Redesigning a minibinder against Wallemia ALG13

This site poses the problem of covering a greasy surface that has charge around its edge. On the UDP-N-acetylglucosamine transferase subunit ALG13 from Wallemia, helices and neighbouring loops present leucines, prolines and aromatic rings alongside arginines. A binder has to bury the nonpolar groups while leaving the charged ones a partner or access to water.

Target sequence, possibly a single domain of the protein: MTKSALITVGSTRFDGLIGQCKDIVEALAKQGYTRVVVQHGKSPLPEGLDGCVTEAFEYTDSLSKYIEQSDIVISHAGACTGTVIEVLRSNKKLVVVHNEKLLDDHQKELAVRLSRLGYCVHSSVENLLSTLHATDLDKVSPAAFPEFAADRVRRFFDGQAGFPV

Starting binder, 82 residues: QSLFEDFQRAAQTAKSEREFVNKILDILAKRSKKLGEKVRNLAKYADKDPEYFKRQLKKIVKQIASSPEDEEKSIEAIDLYL

Predicted complex (target, then binder):
């Protein structure tokens, strides 16, 4: 009935994502995701957003309860590596958003690879609204993430391992 | 017959990296009688020379993938999981 979403940038700053949150919340609501929680980190909330969402905060010690309560998570690719892995392990619908203005090609590369393997939807921040409008979120069915690979994927997010060429 | 779908099913059911390696070697061996002998010989390198093992896996995938997309995704799976 009521579907839930989590939008998170961790404790970082991602003004391009947080600045769009009113439009993102509207796009989610049109598909029945009306309970929305926003962790906005160091980014200022758009004026009036706090009246449009269920909860908004800068930081929490643990996202685990918010992830568990959510049907879909929209996460910055540069957010805490543990957050992305935890969402994958929970088999929740995941949208990973990269910031083209940041010099971190390995996070974008990994997000693209995870998407190709069926674990998430990947988008640039510029294309996020069009992606949400074009995707039937109810039909997103992420593949089960293999537990044996979690440490390797974590190292890729942290930049400690590269893809061979 | 998609090699990538077989690899993903193996990844989803494996309880360890070792079990995943064994499953994909079985998948490859079943795809070609000629590959069965090569795959058996390759298996001993999984621990001894992982980079050589991965390179040889990718060569086999390039030979037997059902399409360019199947090849690309199968190689991506090898890179991500191994």
């Amino acid at each position: 009935m009521t579907k839930s979403a989590l939008i998170t940038v961790g404790s970082t700053r991602f003004d391009g994502l947080i600045g769009q949150c009113k439009d993102i919340v509207e796009a989610l609501a049109k598909q029945g995701y009306t309970r929305v929680v926003v962790q906005h980190g160091k980014s200022p909330l758009p004026e009036g957003l706090d009246g449009c969402v269920t909860e908004a905060f800068e930081y929490t010690d643990s996202l685990s309860k918010y992830i568990e309560q959510s049907d879909i998570v929209i996460s910055h690719a540069g957010a805490c590596t543990g957050t992305v892995i935890e969402v994958l392990r929970s088999n929740k619908k995941l949208v990973v958003v990269h910031n083209e203005k940041l010099l971190d090609d390995h996070q974008k590369e990994l997000a693209v690879r995870l998407s190709r393997l069926g674990y998430c939807v990947h988008s640039s921040v510029e294309n996020l609204l069009s992606t949400l409008h074009a995707t039937d979120l109810d039909k997103v069915s992420p593949a089960a993430f293999p537990e044996f690979a979690a440490d390797r994927v974590r190292r890729f997010f942290d930049g400690q391992a590269g893809f061979p060429v | 017959q998609s090699l990538f779908e077989d690899f993903q099913r193996a990844a989803q059911t494996a309880k360890s990296e070792r079990e995943f390696v064994n499953k994909i070697l079985d998948i490859l061996a079943k795809r070609s009688k000629k590959l069965g002998e090569k795959v058996r010989n390759l298996a001993k390198y999984a621990d001894k020379d992982p980079e050589y093992f991965k390179r040889q896996l990718k060569k086999i995938v390039k030979q037997i993938a059902s399409s360019p997309e199947d090849e690309e995704k199968s190689i991506e799976a090898i890179d991500l999981y191994l």

All structures and outcomes here were computed by structure prediction, not measured, and real binding may differ.

At the start, the binder's first helix laid F4 against target L117 and A11 against target P146 and F148. Its fifth helix offered E72, E76 and D79 to target R113 and R116, followed by L80 and Y81 on the nonpolar surface. Each step was made on the best design so far, the working design, and compared with it.

Step 1. The Q12F variant was predicted to bind the target worse. Q12, in the binder's first helix, had rested against target A144, and with phenylalanine there the complex could not be placed reliably. A large ring may have been a poor match for so small a loop residue. Q12 stayed.

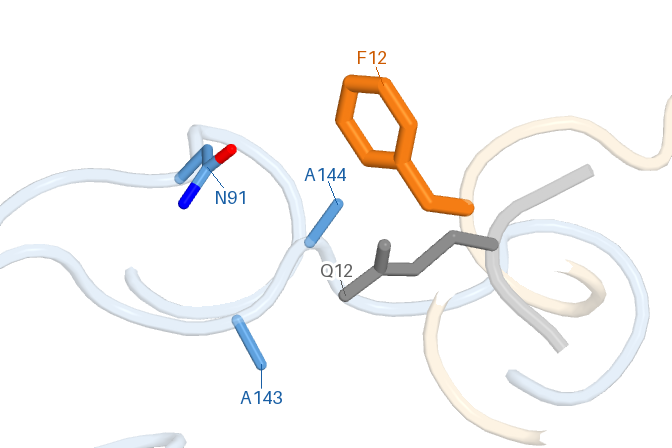
Q12F near target N91, A143 and A144, with the old side chain gray, the new one orange and target residues blue. Only one of the repeated predictions is pictured each time, with dashes for its possible hydrogen bonds; the text goes by what most predictions agree on, which may be fewer bonds.

Step 2. With E76Y, the binder ended up binding better in the prediction. The fifth-helix glutamate had formed salt bridges with target R113 and R116; tyrosine lay against both and also reached L117. Binder K73 gained contact with R116, while Q12 left A144. An aromatic ring can cover both an arginine's aliphatic stem and a leucine, which plausibly outweighed the lost charge pairing. E76Y entered the working design.

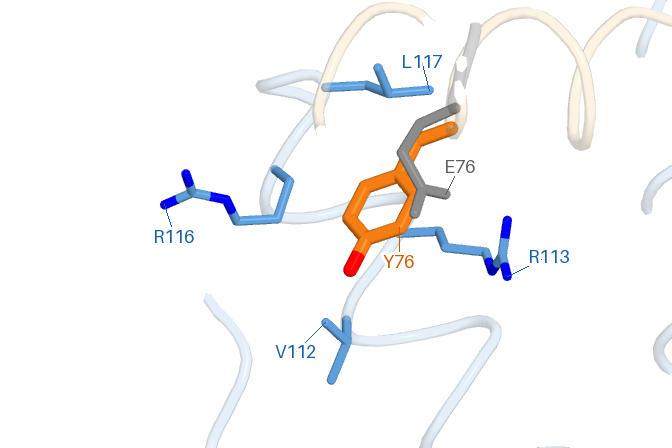
E76Y beside target V112, R113, R116 and L117.

Step 3. For L80W, the computed verdict was strongly destabilizing for binding. L80, near the end of the binder's fifth helix, had nestled among target L114, L117 and V153. Tryptophan gave no dependable arrangement, perhaps because its rigid double ring could not fit where the branched leucine had. The change was dropped.

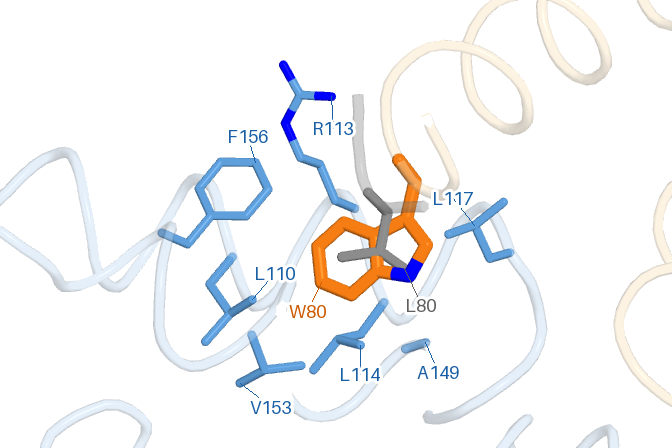
L80W among target L110, R113, L114, L117, A149, V153 and F156.

Step 4. Grafting F4R/I75F onto the working design greatly loosened its predicted grip. Binder F4 had covered target L117, whereas I75, in the fifth helix, had no consistent contact. The variant's position was uncertain. Putting a charge beside a leucine could have been costly, but so could crowding the binder with a new ring, and the effects could not be separated. Neither was kept.

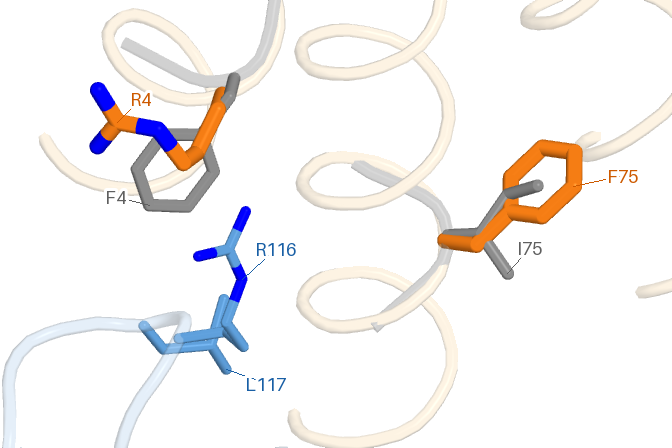
F4R/I75F near target R116 and L117, with the variant laid onto the earlier design's pose.

Step 5. The Y76W change seemed to hurt predicted binding badly. Binder Y76 had spanned target R113, R116 and L117, and tryptophan left no credible docking. Aromatic character alone was evidently not enough; the indole may have been too broad or lain at an awkward angle. Tyrosine remained.

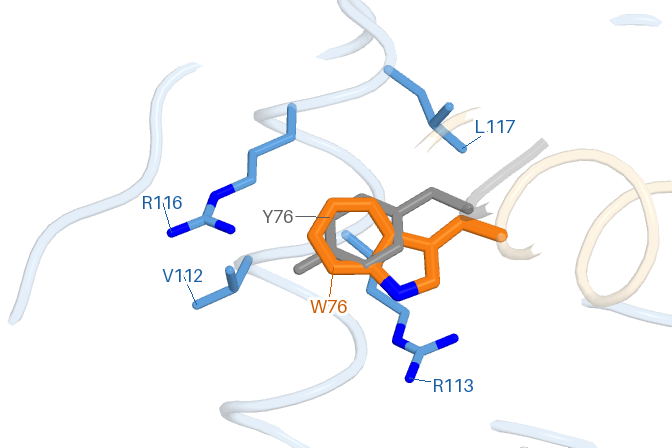
Y76W beside target V112, R113, R116 and L117.

Step 6. The F20G variant was modelled as binding better. F20, in the binder's second helix, had leaned on target F148, which glycine only grazed. Binder E17 now met F148, and Q12 hydrogen-bonded to the backbone of target A144. Glycine usually costs a helix stability, but removing the ring may have let its neighbours settle against the target. F20G was carried forward.

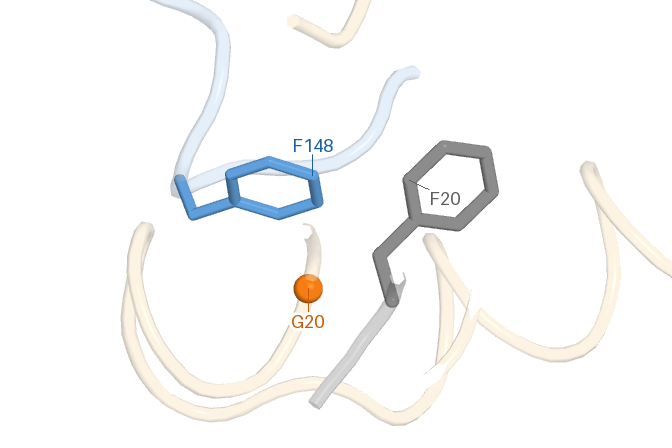
F20G next to target F148.

Step 7. As for D79N, the binder was expected to bind far worse. D79, in the fifth helix, had formed a salt bridge with target R113, touched F163 and made a backbone hydrogen bond to R152. Asparagine, similar in size but neutral, yielded no trustworthy pose. This version of the interface may have depended on the charge pair. Aspartate was retained.

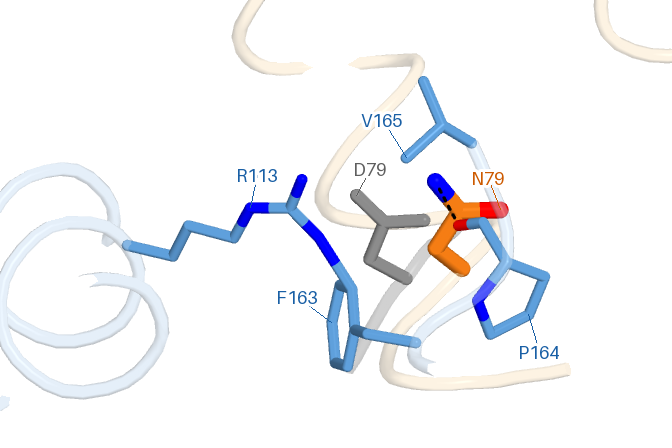
D79N near target R113, F163, P164 and V165.

Step 8. A77L was predicted to be severely destabilizing for binding. The fifth-helix alanine had only brushed target L117, and with leucine the binder found no well-defined position. The contacts did not explain so large a loss. The working design was unchanged.

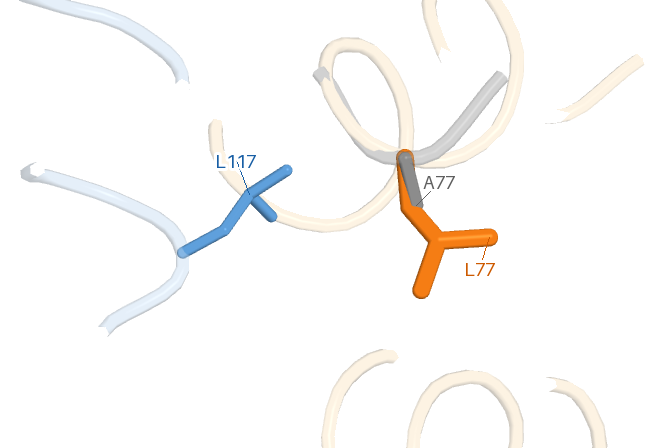
A77L next to target L117.

Step 9. Putting D79Q into the working design sharply weakened its computed hold. Glutamine had more reach than asparagine but likewise could not keep the salt bridge to target R113, and the docking was again unreliable. In this background, neither amide stood in for the binder's aspartate, and the change was set aside.

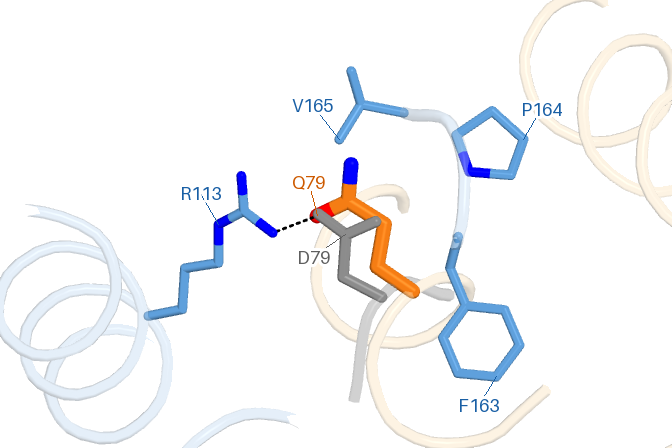
D79Q near target R113, F163, P164 and V165.

Step 10. The A77L/Y81F pair seemed to help predicted binding. Binder Y81, at the end of the fifth helix, had hydrogen-bonded to target Y119 and touched P146. F81 instead sat in a pocket lined by target L117, Y119, F145, P146, F148, A149 and V153, while L77 still only skimmed L117. Binder Q8 gained hydrogen bonds to Y119 and the L117 backbone, D79 reached target P164, and Q12 lost its bond to A144.

Comparison with step 8 showed that Y81F made the difference when L77 was present, though not whether L77 contributed anything. Losing the hydroxyl probably let the ring bury itself, with Q8 taking over as the polar partner of Y119. Both changes were kept.

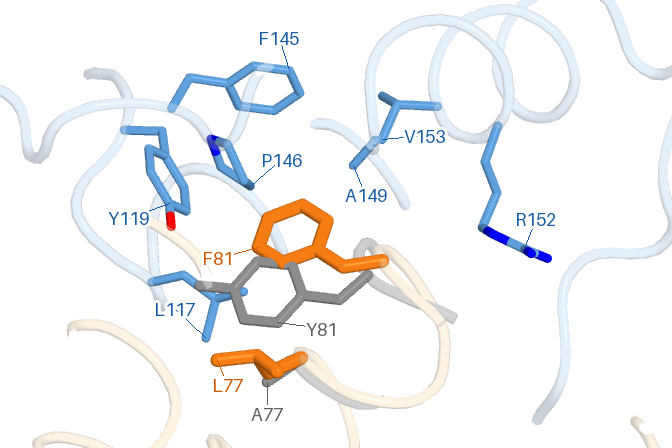
A77L/Y81F with target L117, Y119, F145, P146, A149, R152 and V153.

Step 11. The Y76L variant was predicted to bind far worse. The binder adopted a different pose, in which L76 touched target R113, L114, L117 and Y119 but no longer R116. Leucine may have sought more nonpolar surroundings, lacking the flat face that suited the arginines. Together with step 5, this suggested that shape mattered more than greasiness here. Y76 stayed.

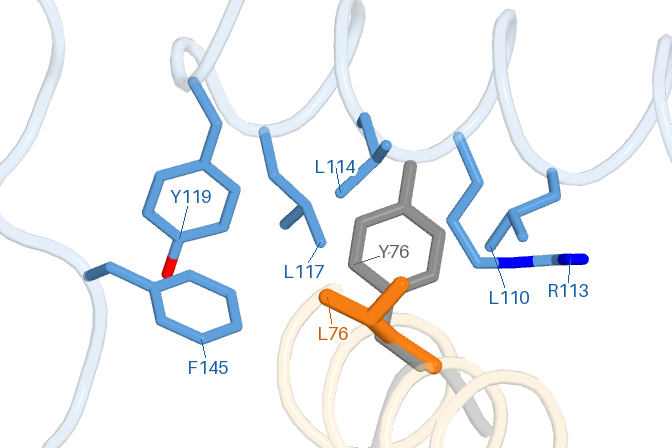
Y76L with target L110, R113, L114, L117, Y119 and F145, the old binder laid onto the new pose.

Step 12. With L80F, the binder ended up with much poorer modelled binding. Binder L80 had by now been touching target L110, L114, F156 and F163. Phenylalanine kept those contacts and added L117, V153 and a backbone hydrogen bond to R152. Elsewhere, however, binder Q8, A11 and K73 lost their links to target Y119, F148 and L117, respectively. The larger ring probably gained local contact at the expense of the overall fit, and it was not adopted.

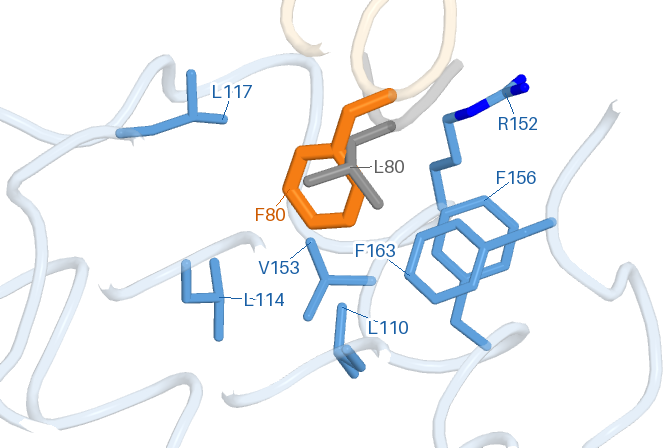
L80F among target L110, L114, L117, R152, V153, F156 and F163.

Step 13. For F81D, the prediction was a large destabilization of binding. The binder's ring had filled the pocket around target F145, P146 and V153, and aspartate gave no convincing complex. A short carboxylate would leave that space empty and be costly to strip of water. F81 was retained.

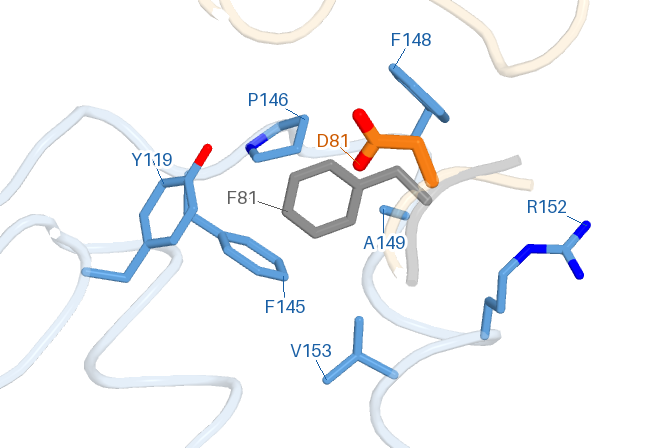
F81D with target Y119, F145, P146, F148, A149, R152 and V153, the variant laid onto the earlier design's pose.

Step 14. Grafting on Q12M/L80F greatly reduced the expected grip. Binder Q12 had been touching target A144, and L80 the patch around L114 and F156; the variant could not be positioned with confidence. L80F had already fared badly alone, so methionine offered no rescue, although its own effect remained unknown. Both were discarded.

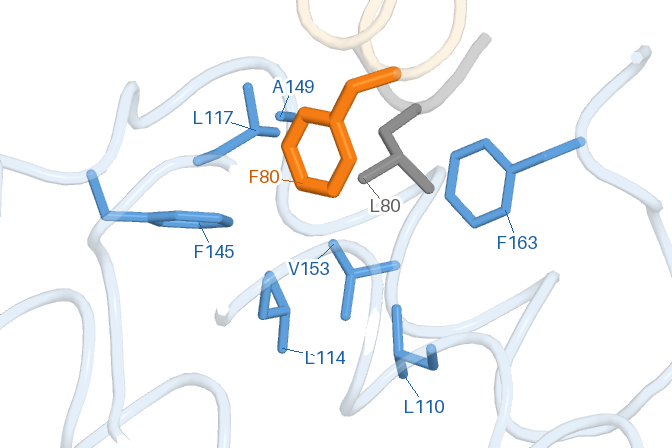
The L80F change among target L110, L114, L117, F145, A149, V153 and F163.

Step 15. The D79Q change, on this working design, seemed to help predicted binding. Glutamine replaced the salt bridge to target R113 with a hydrogen bond, kept contact with P164, and reached V165, bonding to its backbone. Binder L80 traded target F163 for P164. The only sequence difference from step 9 was A77L/Y81F, which may have seated the helix so that the longer amide could bridge R113 and the target's tail. D79Q joined the working design.

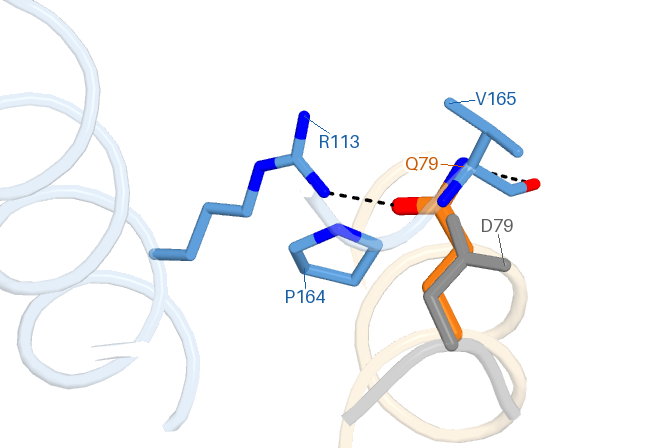
D79Q with target R113, P164 and V165.

Step 16. The S16L variant was computed to bind far worse. S16, in the loop between the binder's first two helices, had made only glancing contact with target F148. Leucine found no stable partner, the pose shifted, and binder L80 lost target P164. The serine may have helped shape the loop, but the contacts alone did not account for the loss. S16 stayed.

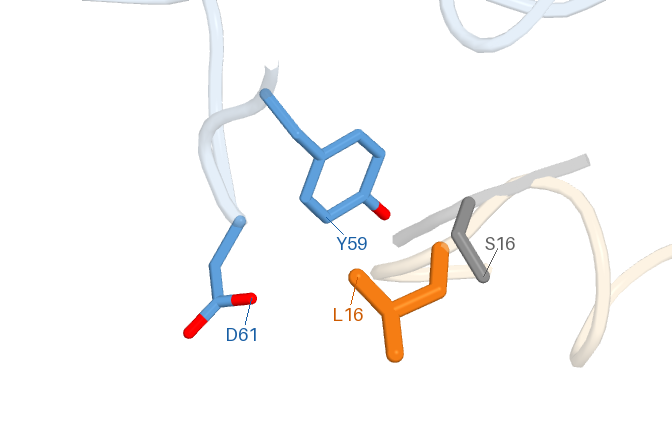
S16L with target Y59 and D61, the old binder laid onto the new pose.

The best design overall came from step 15 and carried F20G/E76Y/A77L/D79Q/Y81F. It was predicted to bind far better than the starting binder, with a confidently modelled interface.

Final sequence: QSLFEDFQRAAQTAKSEREGVNKILDILAKRSKKLGEKVRNLAKYADKDPEYFKRQLKKIVKQIASSPEDEEKSIYLIQLFL

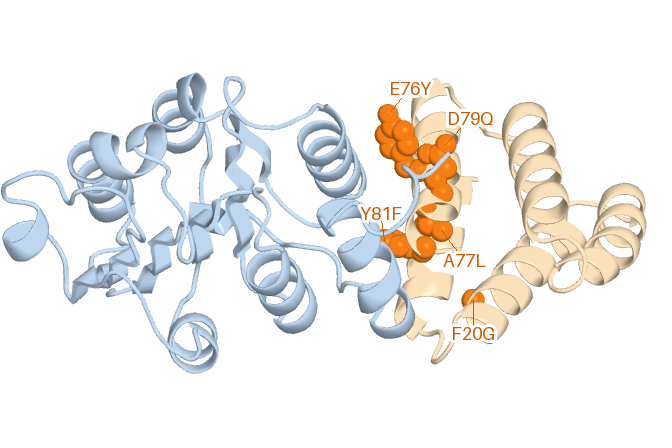
The final complex, with the target pale blue, the binder pale orange and side chains that differ from the start as orange spheres.

For this target, the predictions favored an interface carried by the binder's fifth helix: phenylalanine at 81 in the pocket around target F145, P146 and V153, leucine at 80 against L114 and F156, and tyrosine at 76 across R113, R116 and L117. Position 79 needed a polar partner for target R113, with glutamine preferred only once A77L/Y81F was present. Support came from binder F4 on target L117, Q8 bonding to Y119, and glycine at 20, with E17 lying against F148 and pairing with R152.

The predictions disfavored aromatic rings at binder positions 12 and 80, tryptophan or leucine at 76, aspartate at 81, and leucine at loop position 16. Leucine at 77 and an amide at 79 both fared badly while Y81 remained, so such changes are best judged together with their neighbours.